# Reshaping a nanobody against a bacterial cytochrome c

A phenylalanine sits on a helix in the middle of this site, offering a broad, oily ring with polar and charged residues on either side. The target is a cytochrome c from Bacteria candidate phyla, possibly just one domain of it. Every structure and shift in binding below is a computer prediction, and none has been measured.

Target sequence: MRGSGGRRAVTRRGAVAGRLLVLLVAALASDGAGADATAQSQIARGRALYVQYCFACHLPGSVGPELTREVLAGMGTARNLFNFIRTAMPQNAPGSLTDQEYWDILAHMLVEAGLLPAEMRPGPETADSIRLAP

Starting nanobody: QVQLQESGGGLVQAGGSLRLSCAASGNISSDYVMGWYRQAPGKERELVAGITSLGRTVYADSVKGRFTISRDNAKNTVYLQMNSLKPEDTAVYYCAVIEYVSRLGGGYKTYWGQGTQVTVSS

In silico complex, binder last:
Amino acid sequence: MRGSGGRRAVTRRGAVAGRLLVLLVAALASDGAGADATAQSQIARGRALYVQYCFACHLPGSVGPELTREVLAGMGTARNLFNFIRTAMPQNAPGSLTDQEYWDILAHMLVEAGLLPAEMRPGPETADSIRLAP
Amino acid sequence: QVQLQESGGGLVQAGGSLRLSCAASGNISSDYVMGWYRQAPGKERELVAGITSLGRTVYADSVKGRFTISRDNAKNTVYLQMNSLKPEDTAVYYCAVIEYVSRLGGGYKTYWGQGTQVTVSS
Repeated sequence: MRGSGGRRAVTRRGAVAGRLLVLLVAALASDGAGADATAQSQIARGRALYVQYCFACHLPGSVGPELTREVLAGMGTARNLFNFIRTAMPQNAPGSLTDQEYWDILAHMLVEAGLLPAEMRPGPETADSIRLAP
Repeated sequence: QVQLQESGGGLVQAGGSLRLSCAASGNISSDYVMGWYRQAPGKERELVAGITSLGRTVYADSVKGRFTISRDNAKNTVYLQMNSLKPEDTAVYYCAVIEYVSRLGGGYKTYWGQGTQVTVSS
């Protein structure tokens, strides 16, 4: 049966119209602003983490290899890349970041390499479906 | 543009110490590594030590435990304390600022100092 509201016929003229307008506004807001802001926030966090934990080692002439588009795409899926960096990186302190921090770094790296649209949010739910193909 | 002024090189006997400094001026983002590379005759330029804007460090294996990188953020200055120097440490030492940039900007941009000679005599 319907709604949590009482089963009595209460005045709904203004309330019903207001709820419908709010739902339409919320749908429009969630359709654009919320998803893009969350993905952009993940990418921004990932960039900051990459600069602090990854960048120095992955420069030319440094202790690690350059993280080119080809190297990243060779991992095949976001799941594979996550599993590797989660367990092996940073090399001087493997696994020292949280799982979310590794997803944030991964989002940044893949967007910067052109392997992931900026609107996508890599994470446990999407990891296997995100294919890293040239 | 970023300009780098190195100092502190010279001649020192094996087992001795030197302290290099590098003052950076100009417009630098917060997304950078500052540090030192070195190049011996006939060899590739290699990272010696780097430090991020938040103080995280990286060292080449050959210098770990002997060299210490530090920074003074108020002066935009990085220091390399080099202890227990060996003849193999003889090289031109280059200060570098490496800014992380977007893929369209090439991924990073490096500003180099002119280099300072370090010579370790046996």

Numbering runs sequentially along each chain, without an antibody scheme. Each mutant is built on the incumbent, the best design so far, and changed residues always belong to the binder.

## V101L

Q: Val101 in CDR3 only grazes target Arg47. What does leucine do?

A: The change is predicted to be neutral and is not kept. Leu101 stays just as peripheral.

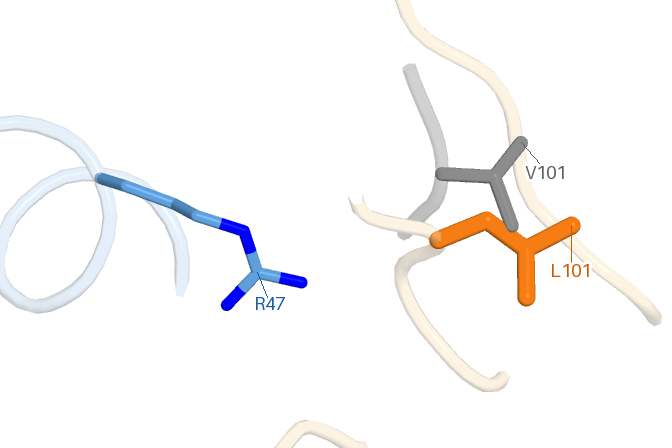
V101L beside target Arg47, with the old side chain gray, the new one orange and the target blue. Throughout, dashed lines are the polar contacts of just the one model drawn; the text goes by what most predictions agree on, which may be fewer bonds.

## S53Q+R56F+Y100N+R103Y

Q: Ser53, Arg56 and Arg103 hydrogen-bond to target Gln52, Tyr53 and Glu112, respectively. Tyr100 nestles among target Arg47, Tyr50, Val51, Phe55 and His108. What if all four change?

A: A large predicted loss follows. No reliable pose emerges, so the cause cannot be traced.

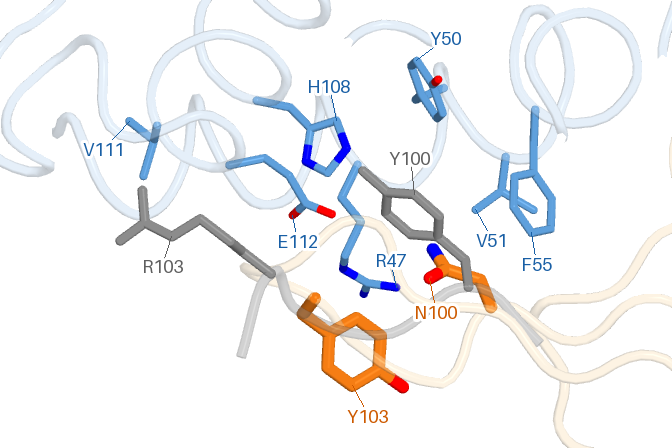
Y100N and R103Y with target residues including Tyr50, Phe55 and Glu112.

## E99R+Y100W

Q: Glu99 brushes target Phe55, while Tyr100 hydrogen-bonds to target His108 and, through its backbone, target Arg47. How do arginine and tryptophan fare?

A: The pair is expected to hurt. Trp100 reaches target Glu112 but loses both bonds, a plausible cause, though the charge reversal at 99 may contribute.

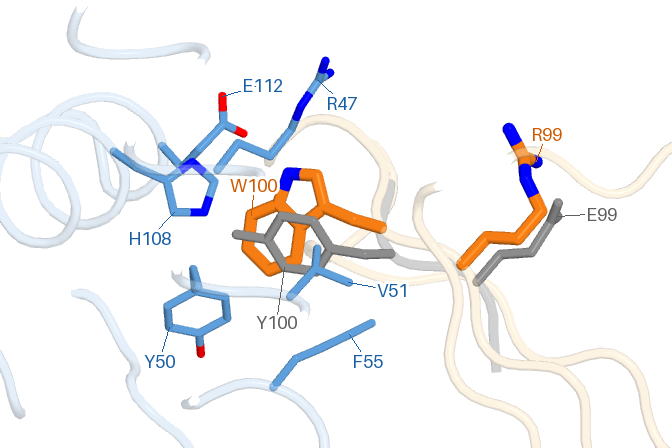
E99R+Y100W with target residues including Arg47, Phe55 and His108.

## Y100S

Q: What happens when serine alone replaces the well-surrounded Tyr100?

A: Predicted affinity decreases sharply. Ser100 touches only target Phe55, suggesting that a hydroxyl is little use without the ring that fills this space.

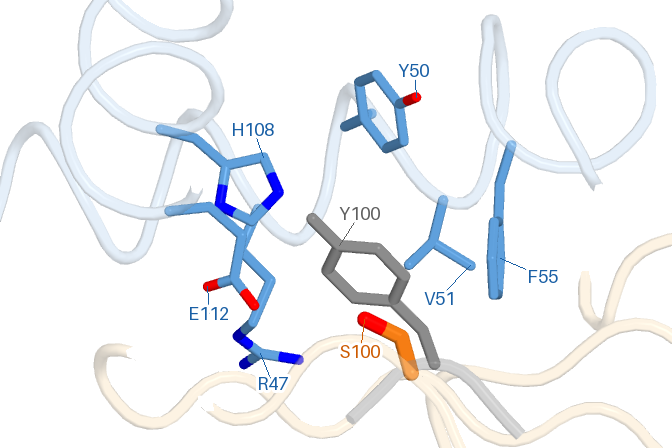
Y100S amid target residues including Tyr50, Val51 and Phe55.

## D31W+R56T+V58I+S102A

Q: Asp31 forms a salt bridge with target Arg47, Arg56 lies against target Gln52 and Tyr53, Val58 covers target Ala56 and Cys57, and Ser102 skims target Glu112. What comes of replacing them?

A: This is a much poorer predicted binder. Trp31 rests on target Arg47 without pairing its charge, and binder Thr52 and Ser53 lose their bonds to target Gln52. Either loss could matter.

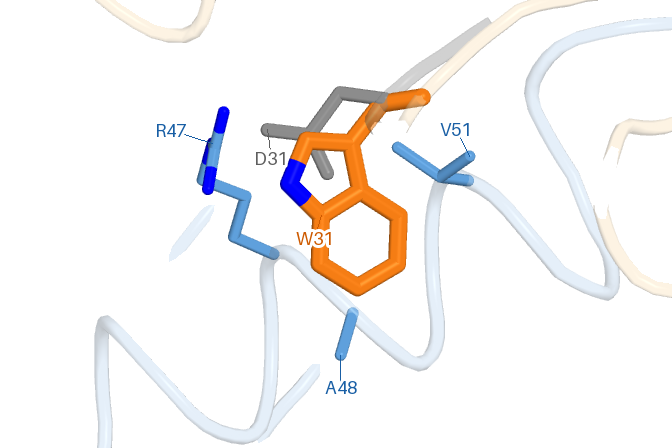
D31W with target Arg47, Ala48 and Val51.

## V58W

Q: Val58 sits on target Ala56 and Cys57. How does a much larger side chain do?

A: It is predicted to be deleterious. Trp58 keeps both partners and binder Leu104 gains contacts, but binder Leu47 leaves target Gly61 and Ser62. The bulk may tilt the nanobody.

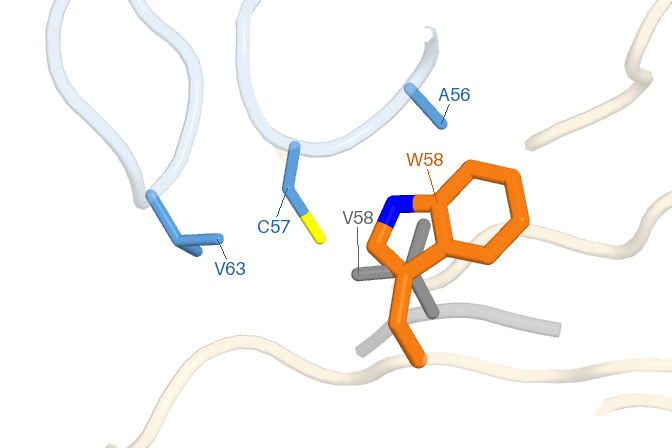
V58W with target Ala56, Cys57 and Val63.

## S53L+L54I+R56N+V101L

Q: Ser53, Leu54 and Arg56 in CDR2 surround target Gln52, while Val101 lies near target Arg47. What does this combination do?

A: Predicted affinity increases, making this the incumbent. Ile54 bonds to target Gln52 through its own backbone, Asn56 bonds to that glutamine's backbone, and both touch target Tyr53. Since V101L alone is neutral, a better CDR2 fit probably explains the gain.

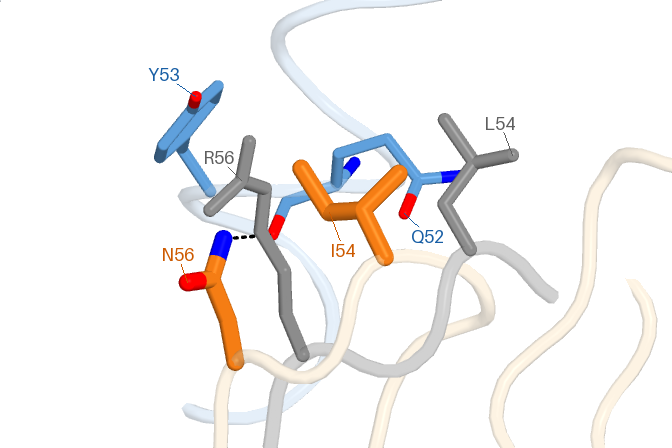
R56N and L54I with target Gln52 and Tyr53.

## G105S+Y108H

Q: Gly105 has no lasting contact, and Tyr108 leans on target Phe55, Leu59 and Pro60. What about serine and histidine?

A: The pair is predicted to be beneficial and is carried forward. Binder His108 keeps the same partners and Ser105 finds no stable one in this model, so the contacts leave the gain unexplained.

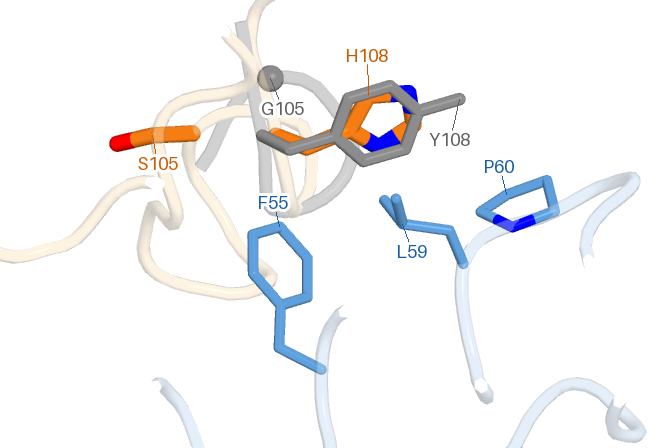
G105S+Y108H with target Phe55, Leu59 and Pro60.

## Y100Q

Q: Tyr100 combines ring packing with bonds to target Arg47 and His108. How does glutamine compare?

A: It is expected to hurt badly. Gln100 makes both bonds but no longer lies against target Tyr50 or His108, which suggests that the aromatic surface matters.

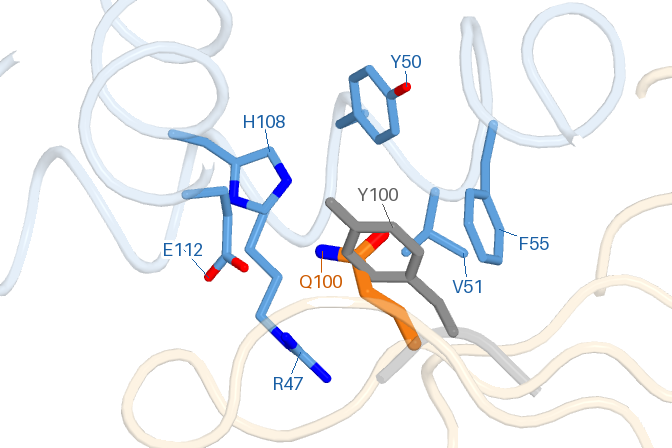
Y100Q with target residues including Arg47, Tyr50 and His108.

## Y100W+S102F+L104W+H108V

Q: Tyr100 and binder His108 both meet target Phe55, while Ser102 and Leu104 hardly reach target Glu112. What do three aromatics and a valine bring?

A: They bring a large predicted loss. Trp100 retains tyrosine's contacts, but Val108 misses target Leu59 and binder Leu53 loses a backbone bond to target Gln52. No single change can be blamed.

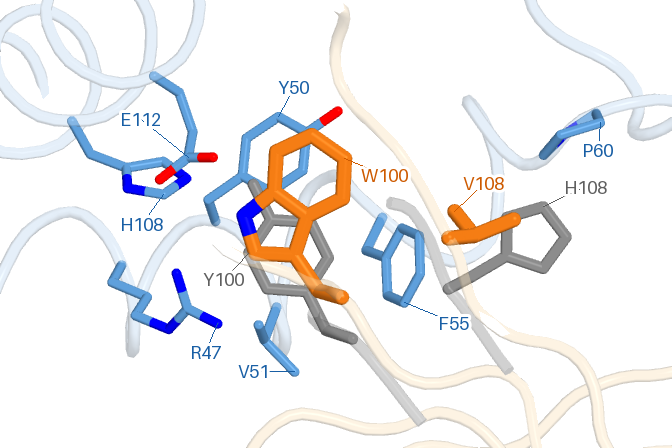
Y100W and H108V with target residues including Tyr50, Phe55 and Pro60.

## T52Q

Q: Binder Thr52 touches and hydrogen-bonds to target Gln52. What does a longer polar side chain do?

A: Predicted affinity decreases. The new glutamine bonds to the backbone of target Val51 instead, and binder Leu53 and Ile54 lose their bonds to target Gln52. The extra length seems to unseat CDR2.

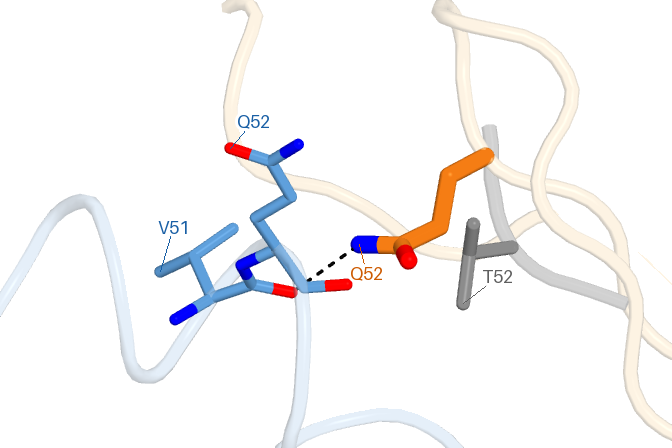
T52Q with target Val51 and Gln52.

## V33W+R103W

Q: Val33 contacts target Phe55 and Ala56, and Arg103 hydrogen-bonds to target Glu112. What if both become tryptophan?

A: The mutant is a poorer predicted binder. Trp103 spreads onto target Tyr50, Leu67, Leu72 and Met109 but gives up the hydrogen bonds, and binder His108 leaves target Pro60. The added oily contact apparently fails to compensate.

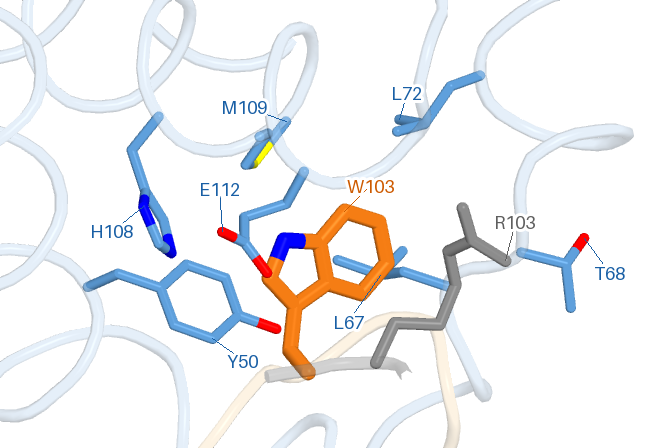
R103W with target residues including Tyr50, Leu67 and Glu112, the old binder overlaid on the new pose.

## Y59R+I98P+Y100W+S102T

Q: Ile98 and Tyr100 press on target Phe55, while Tyr59 and Ser102 graze target Val63 and Glu112, respectively. How does this set fare?

A: It is predicted to be strongly deleterious. The binder cannot be placed with confidence. Proline might distort CDR3, but its effect is not isolated.

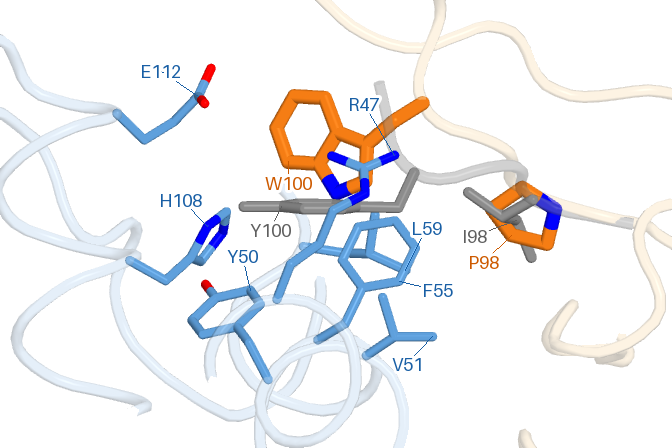
Y100W and I98P, overlaid on the earlier design's pose, with target residues including Phe55 and Leu59.

## Y59T

Q: Tyr59 makes only glancing contact with target Val63. Does threonine make a difference?

A: Predicted affinity is essentially unchanged, and the incumbent stays. Thr59 is equally marginal, so the ring probably adds little.

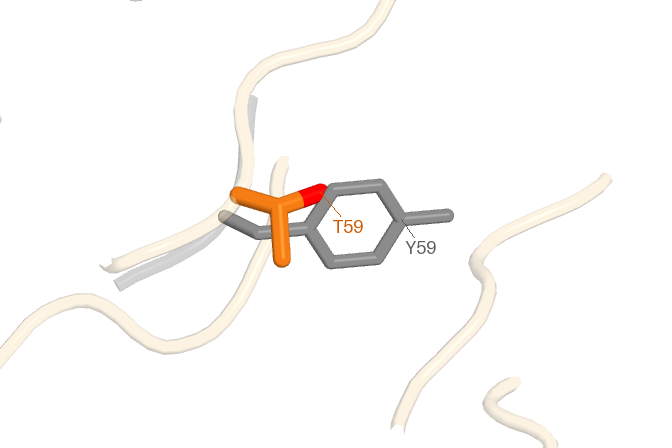
Y59T, with no target residue close enough to draw.

## S102G

Q: Ser102 lies just within reach of target Glu112. What follows from removing its side chain?

A: The change is expected to help and joins the incumbent. Gly102 itself hardly meets the target, but binder Leu104 now settles against target Tyr50, Leu67 and Met109. Glycine's backbone freedom may let the loop reposition.

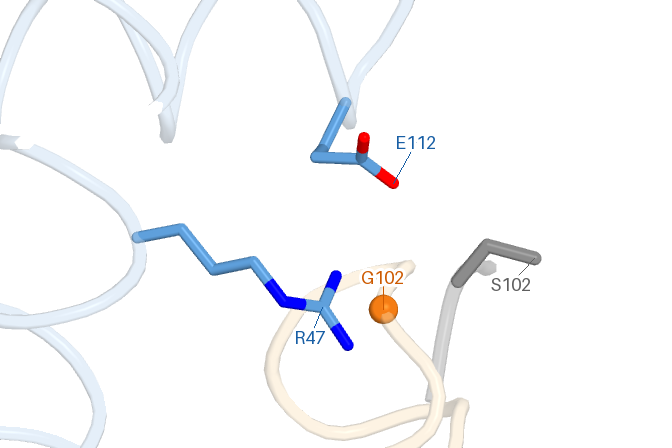
S102G with target Arg47 and Glu112.

## G102W

Q: Gly102 skims target Arg47 and Glu112. What does tryptophan do here?

A: The result is a predicted loss. Trp102 finds almost nothing to touch, and binder Ser105 loses a contact it has by now made with target Leu67. This fits a position that shapes the loop.

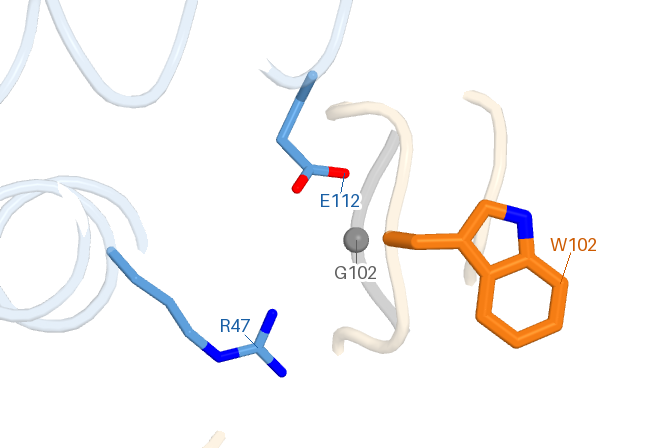
G102W with target Arg47 and Glu112.

## N56G

Q: Asn56 bonds to the backbone of target Gln52 and rests on target Tyr53. How does glycine fare?

A: Predicted affinity decreases steeply. Gly56 holds neither contact, and distant binder Ser105 loses bonds to the backbones of target His58 and Leu67. The asparagine probably helps anchor the whole pose.

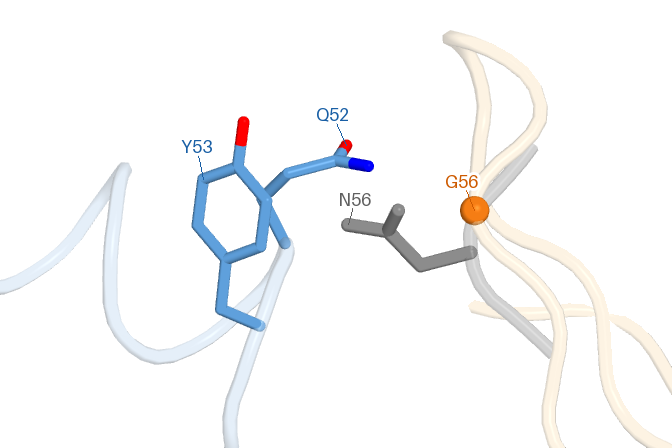
N56G with target Gln52 and Tyr53.

## The resulting design

The best design carries S53L+L54I+R56N+V101L+S102G+G105S+Y108H. It is a far better predicted binder than the start, with a confidently modelled interface.

Final sequence: QVQLQESGGGLVQAGGSLRLSCAASGNISSDYVMGWYRQAPGKERELVAGITLIGNTVYADSVKGRFTISRDNAKNTVYLQMNSLKPEDTAVYYCAVIEYLGRLSGGHKTYWGQGTQVTVSS

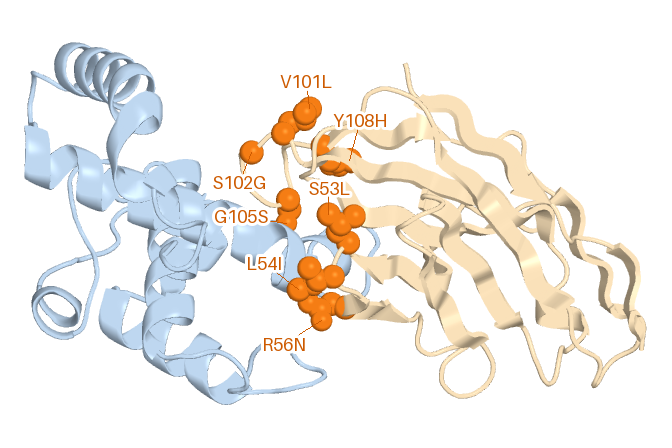
The final complex, with the target pale blue, the binder pale orange and side chains that differ from the start as orange spheres.

## What this target wants

The predictions favor tyrosine at binder position 100, lying against target Tyr50, Val51 and Phe55 and bonding to target His108. Binder Val33, Ile98 and His108 complete the cover over the phenylalanine, while binder Asp31 pairs with target Arg47.

Around target Gln52, they favor short polar side chains at binder positions 52 and 56, with backbone bonds from aliphatic residues at 53 and 54. In CDR3 they favor glycine at 102, with Leu104 on the patch around target Leu67.

Avoid replacing Tyr100, lengthening Thr52 to glutamine or stripping the side chain from Asn56. Be wary of bulk too: every mutant that introduces tryptophan is predicted to bind less well, even when it touches more of the target.